# Mutations in an antibody Fv designed against a Bacillota carrier domain-containing protein

Target, possibly one domain of the full protein: MQEIKEIKNEIRSYMKENFLFGYKDDELLDDTSFLEIGVLDSTGIMELVAFLEREFKISVLDEEIIQENLDSIDLISDYLLKKLA

Starting Fv: VH: DVQLQESGPSLVKPSQTLSLTCSVTGDSISSHDWSWIRKFPGNRLEYMGYVDDDGSTDYNPSLKSRISITRDTSKNQYYLDLNSVTTEDTATYYCANGRLFYWGQGTLVTVSA VL: DIVLTQSPATLSVTPGNSVSLSCRASQSVDVFLHWYQQKSHESPRLLIKYIKVRESGIPSRFRGRGRGTRFRLSINSVETEDFGMYFCQQGFSDNLTFGGGTKLEIK

Predicted starting complex, target first:
């Protein structure tokens, strides 16, 4: 699925540029939990949400700001497909 | 903002290799995927392939035996090589990002003896 | 490969009238259907992404709709700058494909 692979790469680039200061690039897999590696706090989550809303022209509702939607590249991409449909 | 610019020869002889450069400004090519597209006379658009952020490639099956897409991250450029061209490869060639949302201005390449 | 069939091939319209352009896919492309405009001597310009999402700077008279295998681009009250080629493109499969285009021209 070509374009979904591109979307995951864009999310990965965003996370590396904005949250992975000092980390090696080789450890961010598509299923890596952002909470487990400690890259997201409450401010970081809201910055990620703002990025998704701007990049994909979607509206992220407050009740959708949950780990099941946002805690990995895979979860974010699944969430985006649902919002774009 | 990201800008893409194609460069290379406008005339190539049959059986030679068509080689084009895409220069990217406003972003690092190592963070994204990058594509080549061509438009034939008669307005048919054909996706040719891409190079991803790891340097891996994927090609249109119809071109796979003669296409190569490479990059030089130090120059922020990526390249198209199309081997063994014929007059049927005459087209306007575009570089674009992986999702095809940002395009270069295009360069016409004529294949003629 | 996923074949995208655009119709009509040419559409003649008087400015101020509205038009609808068709794109039909040989199989489902999910949300990965995009629309481009290309004027003479220019590169393609993204109009609509993901079936219905207008790109920044695109006038609201352009609207996308569809689902499954059937998609349409509507242009309400066509303006003189709207004349040119229109292409649909799918990003669902590994080998991205384009429709054959619809030429929008002055009647």
């Amino acid at each position: 699925m070509q374009e979904i692979k591109e979307i995951k790469n864009e999310i990965r680039s965003y996370m590396k540029e904005n949250f992975l200061f000092g980390y090696k690039d080789d450890e961010l897999l598509d299923d890596t939990s952002f909470l487990e590696i400690g890259v997201l706090d409450s401010t970081g989550i809201m910055e990620l949400v703002a990025f998704l809303e701007r990049e994909f022209k979607i509206s992220v509702l407050d009740e959708e700001i949950i780990q099941e939607n946002l805690d990995s590249i895979d979860l974010i991409s699944d969430y985006l497909l649902k919002k774009l449909a | 903002d990201v800008q893409l610019q194609e460069s290379g020869p406008s005339l190539v002889k049959p059986s030679q290799t068509l080689s084009l450069t895409c220069s990217v400004t406003g972003d690092s090519i190592s963070s994204h995927d990058w594509s080549w597209i061509r438009k034939f006379p008669g307005n048919r658009l054909e996706y040719m392939g891409y190079v991803d952020d790891d340097g891996s490639t994927d090609y249109n099956p119809s071109l796979k035996s003669r296409i190569s897409i490479t990059r030089d991250t130090s120059k922020n450029q990526y390249y198209l090589d199309l081997n063994s061209v014929t007059t049927e490869d005459t087209a306007t060639y575009y570089c674009a990002n992986g999702r095809l949302f940002y395009w270069g201005q295009g360069t016409l390449v004529t294949v003629s003896a | 490969d996923i074949v995208l069939t655009q119709s009509p091939a040419t559409l003649s319209v008087t400015p101020g009238n509205s038009v609808s352009l068709s794109c039909r896919a040989s199989q489902s492309v999910d949300v990965f259907l995009h629309w481009y405009q290309q004027k003479s001597h220019e590169s393609p310009r993204l109009l609509i992404k993901y079936i219905k999402v207008r790109e920044s700077g695109i006038p609201s008279r352009f609207r996308g709709r569809g689902r499954g295998t059937r998609f349409r681009l509507s242009i309400n009250s066509v303006e003189t700058e709207d004349f040119g080629m229109y292409f649909c493109q799918q990003g669902f499969s590994d080998n991205l494909t384009f429709g054959g285009g619809t030429k929008l021209e002055i009647k």

The site comprised the target's acidic N-terminal helix, from Gln2 to Glu17, and a neighbouring nonpolar surface that included Phe56, Leu81 and Leu84. Numbering is sequential along each chain. Binder residues are marked VH or VL, and unmarked residues belong to the target. All structures and binding outcomes came from prediction; none was measured. Each round mutated the best design so far, the incumbent, and was judged against it.

## VH CDR1 and CDR2 along the N-terminal helix

Round 1 combined VH D33Q and VH D53E. VH Asp33 lay against the similarly charged Glu6, while VH Asp53 only grazed Asn9. With both mutations in the sequence, predicted affinity was essentially unchanged, and neither was kept. The new side chains met the same partners, and VH Arg99 gained a backbone hydrogen bond to Glu6, to no evident benefit.

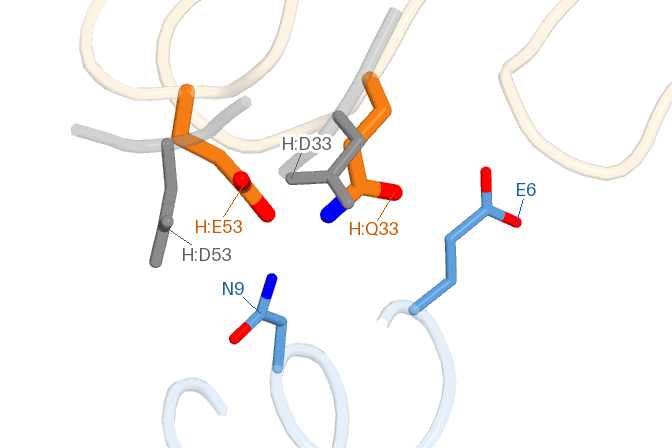
VH D33Q and D53E beside Glu6 and Asn9, with old side chains gray, new ones orange and target residues blue. These views use one predicted model apiece and draw its polar contacts as dashes; the discussion ignores those that don't recur across predictions.

Round 2 made VH D33Q alone, again replacing the acid beside Glu6. The binder was predicted to engage the target about as readily as before, so the starting design stayed. VH Gln33 still rested on Glu6; its extra length may have offset any relief of charge repulsion.

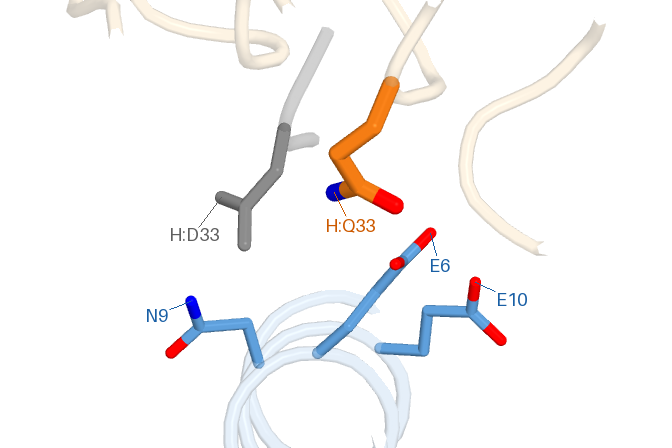
VH D33Q with Glu6, Asn9 and Glu10.

Round 3 introduced VH H32F, replacing a histidine that had no consistent target contact. The mutation stabilized the modelled complex and was carried forward. VH Phe32 lay across Glu6, Asn9 and Glu10, probably covering the nonpolar portions of these polar residues. VH Asp33 and VH Asp52 gained salt bridges to Lys5, although the bridge from VH Arg99 to Glu55 and hydrogen bonds from VL Tyr50 and VL Gly91 to Glu3 were lost.

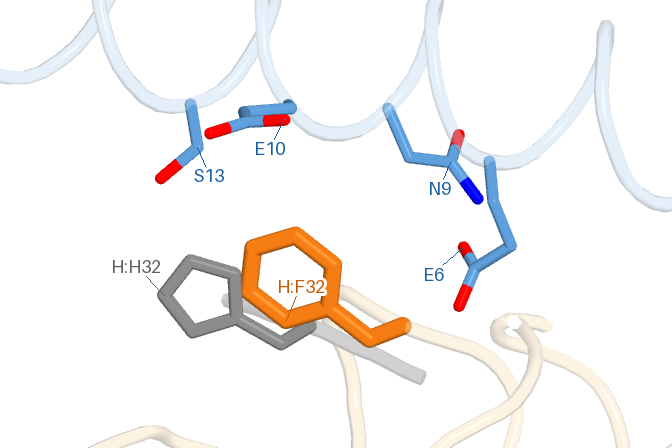
VH H32F with Glu6, Asn9, Glu10 and Ser13.

Round 4 paired VH D33E with VH D53R. Both aspartates had formed salt bridges with Lys5, and VH Asp33 also contacted Glu6. Against the incumbent, the pair lost on predicted binding and was dropped. VH Glu33 hydrogen-bonded to Asn9 but remained near Glu6, while VH Arg53 reached Asn9 and Ser13. Both positions and VH Asp52 lost their bridges to Lys5, a plausible cost that could not be assigned to either mutation alone.

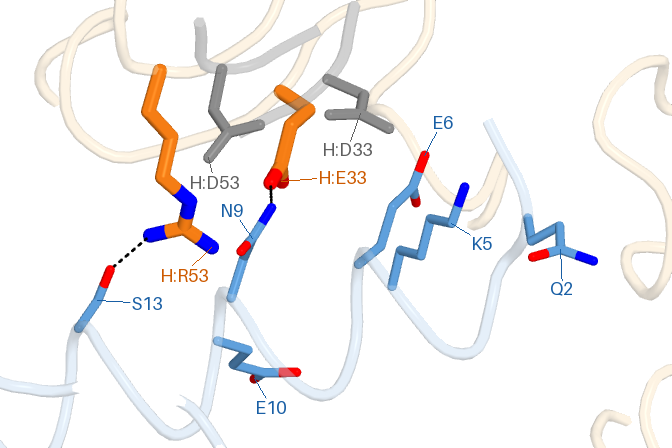
VH D33E and D53R with Lys5, Glu6, Asn9 and Ser13.

## VH and VL around Gln2, Glu3 and Glu6

Round 5 combined VH R99I and VL F32L. VH Arg99 had lain along Glu3 and Glu6 and bridged to Glu10; VL Phe32 had touched Met1, Glu3, Ile4 and Leu81. In prediction, the variant behaved as a severely compromised binder, and it was discarded. VH Ile99 kept the packing but lacked the salt bridge, and VL Leu32 reached only Glu3. The missing charge, the reduced nonpolar coverage or both could have been responsible.

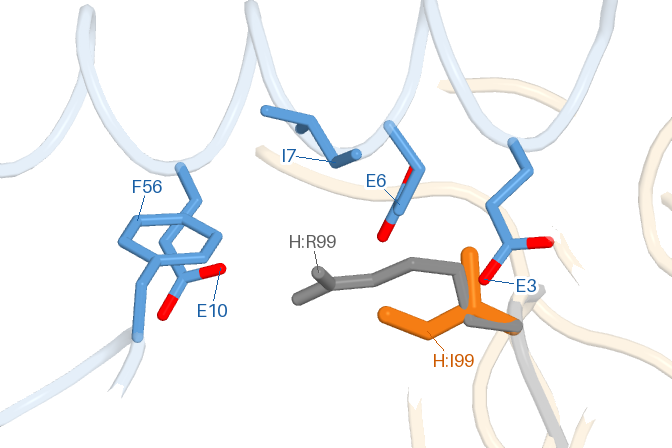
VH R99I with Glu3, Glu6, Ile7, Glu10 and Phe56.

Round 6 made VH D33H, replacing the aspartate that bridged to Lys5 and abutted Glu6. The variant was expected to bind more weakly than the incumbent and was not kept. VH His33 touched Met1 and hydrogen-bonded to Glu6, but Lys5 lost its bridges to VH positions 33, 52 and 53. The larger ring may have disturbed that network.

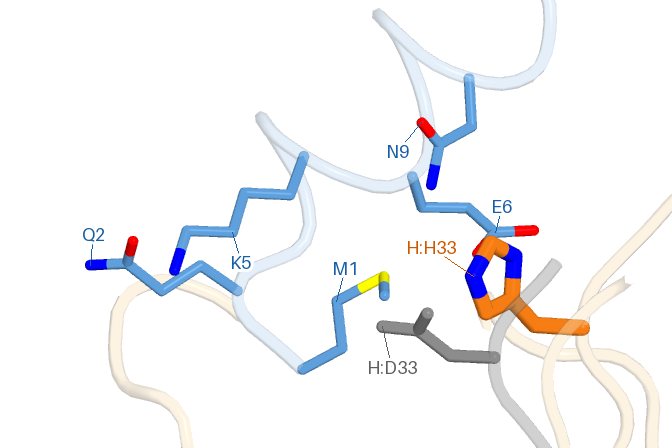
VH D33H with Met1, Gln2, Lys5, Glu6 and Asn9.

Round 7 introduced VL D30S and VL L96K. VL Asp30 had no persistent partner, and VL Leu96 only brushed Gln2. Once both were in the sequence, predicted affinity was higher, and the variant became the incumbent. VL Lys96 hydrogen-bonded to Gln2, as VH Asp33 now did, while VL Ser30 remained without a regular contact. The added hydrogen bonding and a more positive net charge probably suited the acidic helix, although the mutations were never separated.

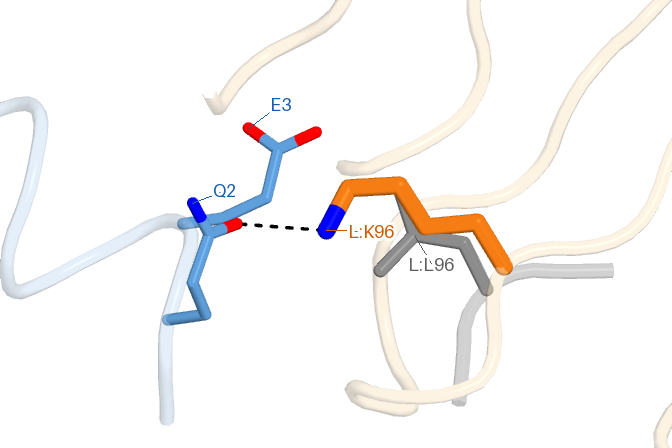
VL L96K with Gln2 and Glu3.

Round 8 tested the reversion VH F32H, removing a ring that by then spanned Glu6, Asn9, Glu10 and Ser13. The binder was predicted to engage the target less readily, so phenylalanine stayed. The pose shifted, and VH His32 contacted only Glu10. Its hydrogen bond there apparently did not make up for the broader packing, in agreement with round 3.

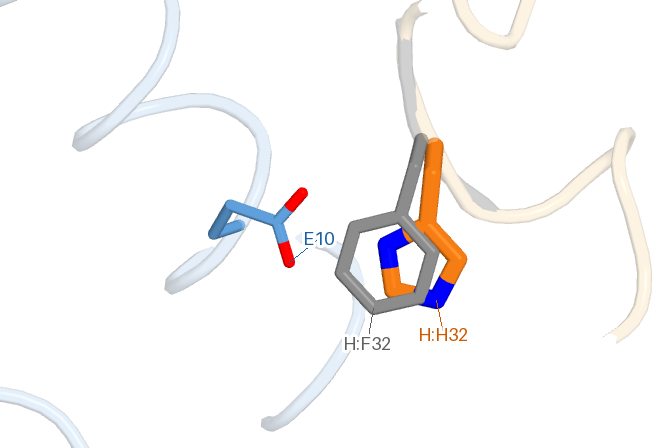
VH F32H beside Glu10, with the old binder laid onto the new pose.

## VL near Phe56 and Leu84

Round 9 made VL Y50R, replacing a tyrosine seated against Ile7, Phe56 and Leu84. The mutation strongly destabilized the modelled complex and was rejected. VL Arg50 retained only Leu84, the pose moved, and VH Phe32 came away from Glu6 and Asn9. Despite the target's many acids, this patch was hydrophobic and probably suited an aromatic ring better than a flexible cation.

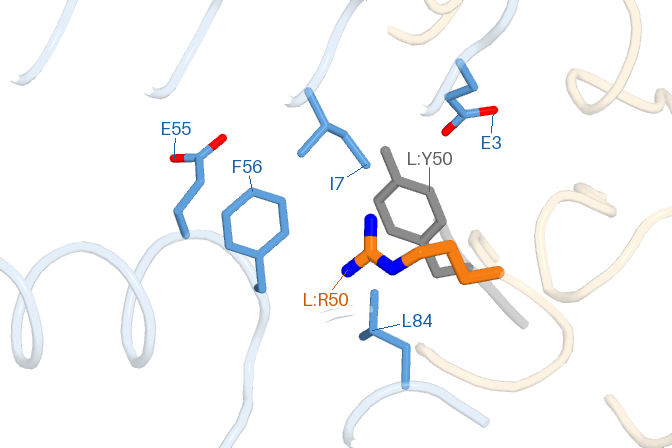
VL Y50R with Glu3, Ile7, Glu55, Phe56 and Leu84.

Round 10 combined VL V31Q and VL Y50F. The valine had touched Leu84 and Ala85, and the tyrosine Ile7, Phe56 and Leu84. Against the incumbent, the pair lost heavily on predicted binding and was dropped. VL Gln31 kept its neighbours, but VL Phe50 and VL Val53 no longer met Phe56, and VL Lys49 lost a salt bridge to Glu55. A polar amide on a nonpolar surface or the missing hydroxyl might have been responsible; neither was tested alone.

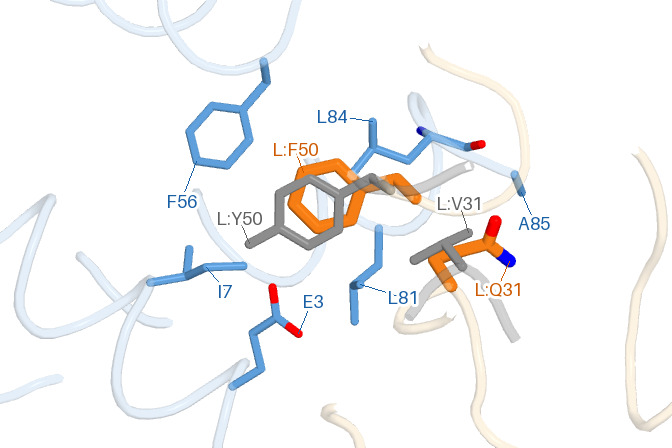
VL V31Q and Y50F with Ile7, Phe56, Leu84 and Ala85.

## VH CDR3 and VL CDR2

Round 11 introduced VH G98L at a glycine that made a backbone hydrogen bond to Gln2. The variant behaved in prediction as a greatly weakened binder and was discarded. It could not be placed reliably on the target, so no new contacts explained the result. Leucine may have been too bulky, or incompatible with a backbone conformation open to glycine.

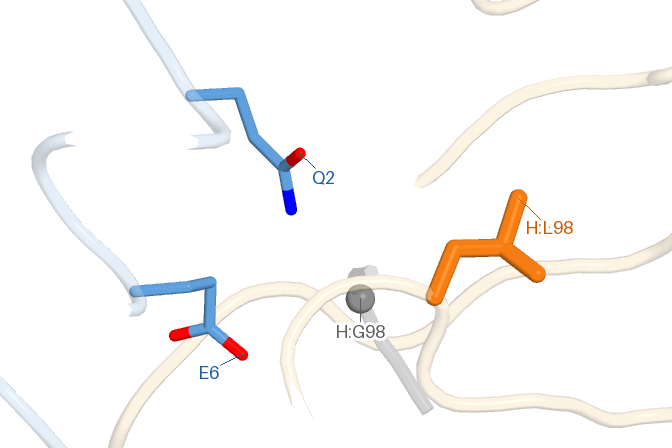
VH G98L near Gln2 and Glu6, with the variant laid onto the earlier design's pose.

Round 12 made VL V53M, where valine rested on Phe56 and Lys57. Binding was expected to be roughly on par with the incumbent, which stayed. VL Met53 kept both partners, suggesting room for a longer nonpolar side chain, although VL Lys49 lost its bridge to Glu55 and VL Tyr50 its contact with Phe56.

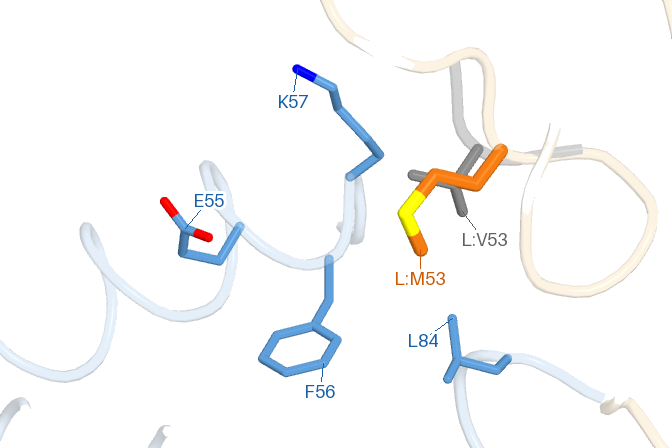
VL V53M with Glu55, Phe56, Lys57 and Leu84.

## VH opposite Gln2, Lys5 and Glu6

Round 13 introduced VH D33A. The aspartate had hydrogen-bonded to Gln2 and bridged to Lys5, but its charge sat close to Glu6. With alanine in the sequence, predicted affinity was higher, and the mutation was carried forward. VH Ala33 kept the packing and backbone hydrogen bond to Glu6, while VH Asp52 settled against Lys5, also nearing Glu6, and VH Asp53 hydrogen-bonded to Asn9. Unlike glutamine or histidine, alanine removed the charge without adding bulk, which probably let these neighbours approach the helix.

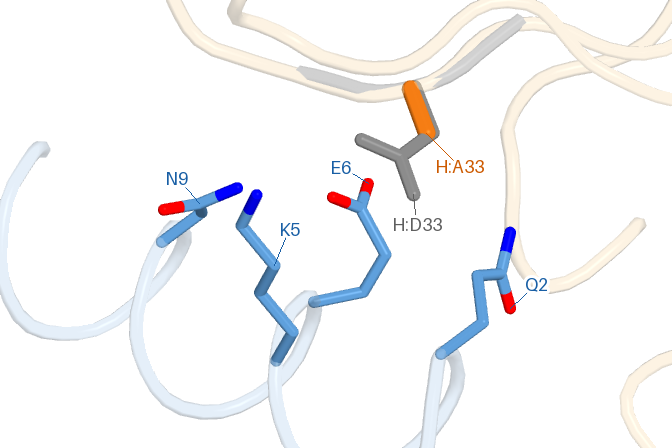
VH D33A with Gln2, Lys5, Glu6 and Asn9.

Round 14 made VH Y50E, replacing a tyrosine that leaned on Gln2. The binder was predicted to engage the target far less readily, and the mutation was rejected. VH Glu50 touched Met1 and lay near Glu6; VH Phe32 lost Glu6 and Asn9, and VH Ala33 its backbone hydrogen bond. Trading a ring for a repelling charge probably unseated VH CDR1.

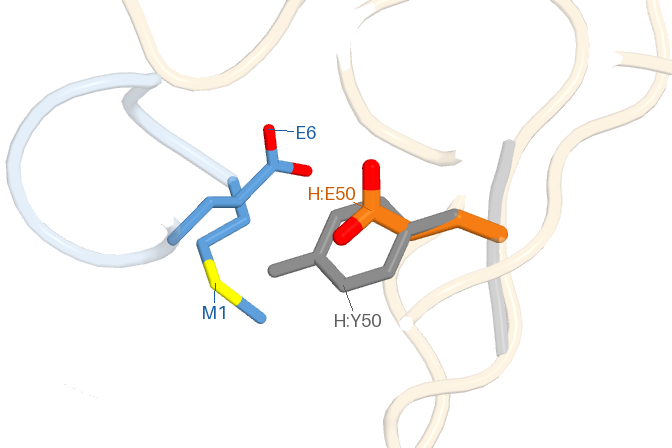
VH Y50E near Met1 and Glu6, with the old binder laid onto the new pose.

Round 15 tested VH A33Y, where alanine contacted only Glu6. The variant was expected to show weaker binding than the incumbent and was not kept. VH Tyr33 retained the backbone hydrogen bond and also reached Gln2 and Lys5, but VH Asp52 lost its packing and salt bridge with Lys5. As with histidine, a ring here seemed to gain contacts at a neighbour's expense.

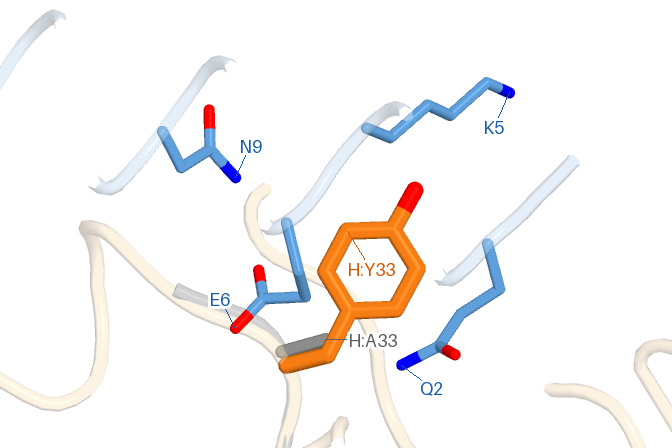
VH A33Y with Gln2, Lys5, Glu6 and Asn9.

## The whole interface

The best design was that of round 13, carrying VH H32F, VH D33A, VL D30S and VL L96K. It was predicted to bind far better than the starting Fv, through a confidently modelled interface.

Final Fv: VH: DVQLQESGPSLVKPSQTLSLTCSVTGDSISSFAWSWIRKFPGNRLEYMGYVDDDGSTDYNPSLKSRISITRDTSKNQYYLDLNSVTTEDTATYYCANGRLFYWGQGTLVTVSA VL: DIVLTQSPATLSVTPGNSVSLSCRASQSVSVFLHWYQQKSHESPRLLIKYIKVRESGIPSRFRGRGRGTRFRLSINSVETEDFGMYFCQQGFSDNKTFGGGTKLEIK

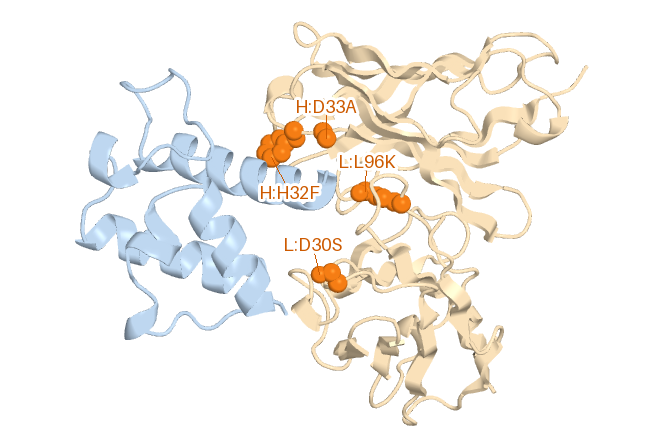
The final complex, with the target pale blue, the binder pale orange and side chains that differ from the start as orange spheres.

Along the N-terminal helix, the predictions favored phenylalanine at VH 32 and a small, uncharged residue at VH 33, leaving VH Asp52 and VH Asp53 paired with Lys5. They also favored keeping VH Tyr50 and VH Gly98 beside Gln2. Positive side chains met target acids in the final model, VH Arg99 bridging to Glu10 and VL Lys96 to Glu3, although both positions were varied only in paired mutations.

On the nonpolar surface, the predictions favored VL Tyr50 against Ile7, Phe56 and Leu84, with less direct support for VL Val31 and VL Phe32; VL 53 accepted valine or methionine. They disfavored bulky residues at VH 33 or VH 98, an acid at VH 50 near Glu6, and arginine at VL 50 on the hydrophobic patch.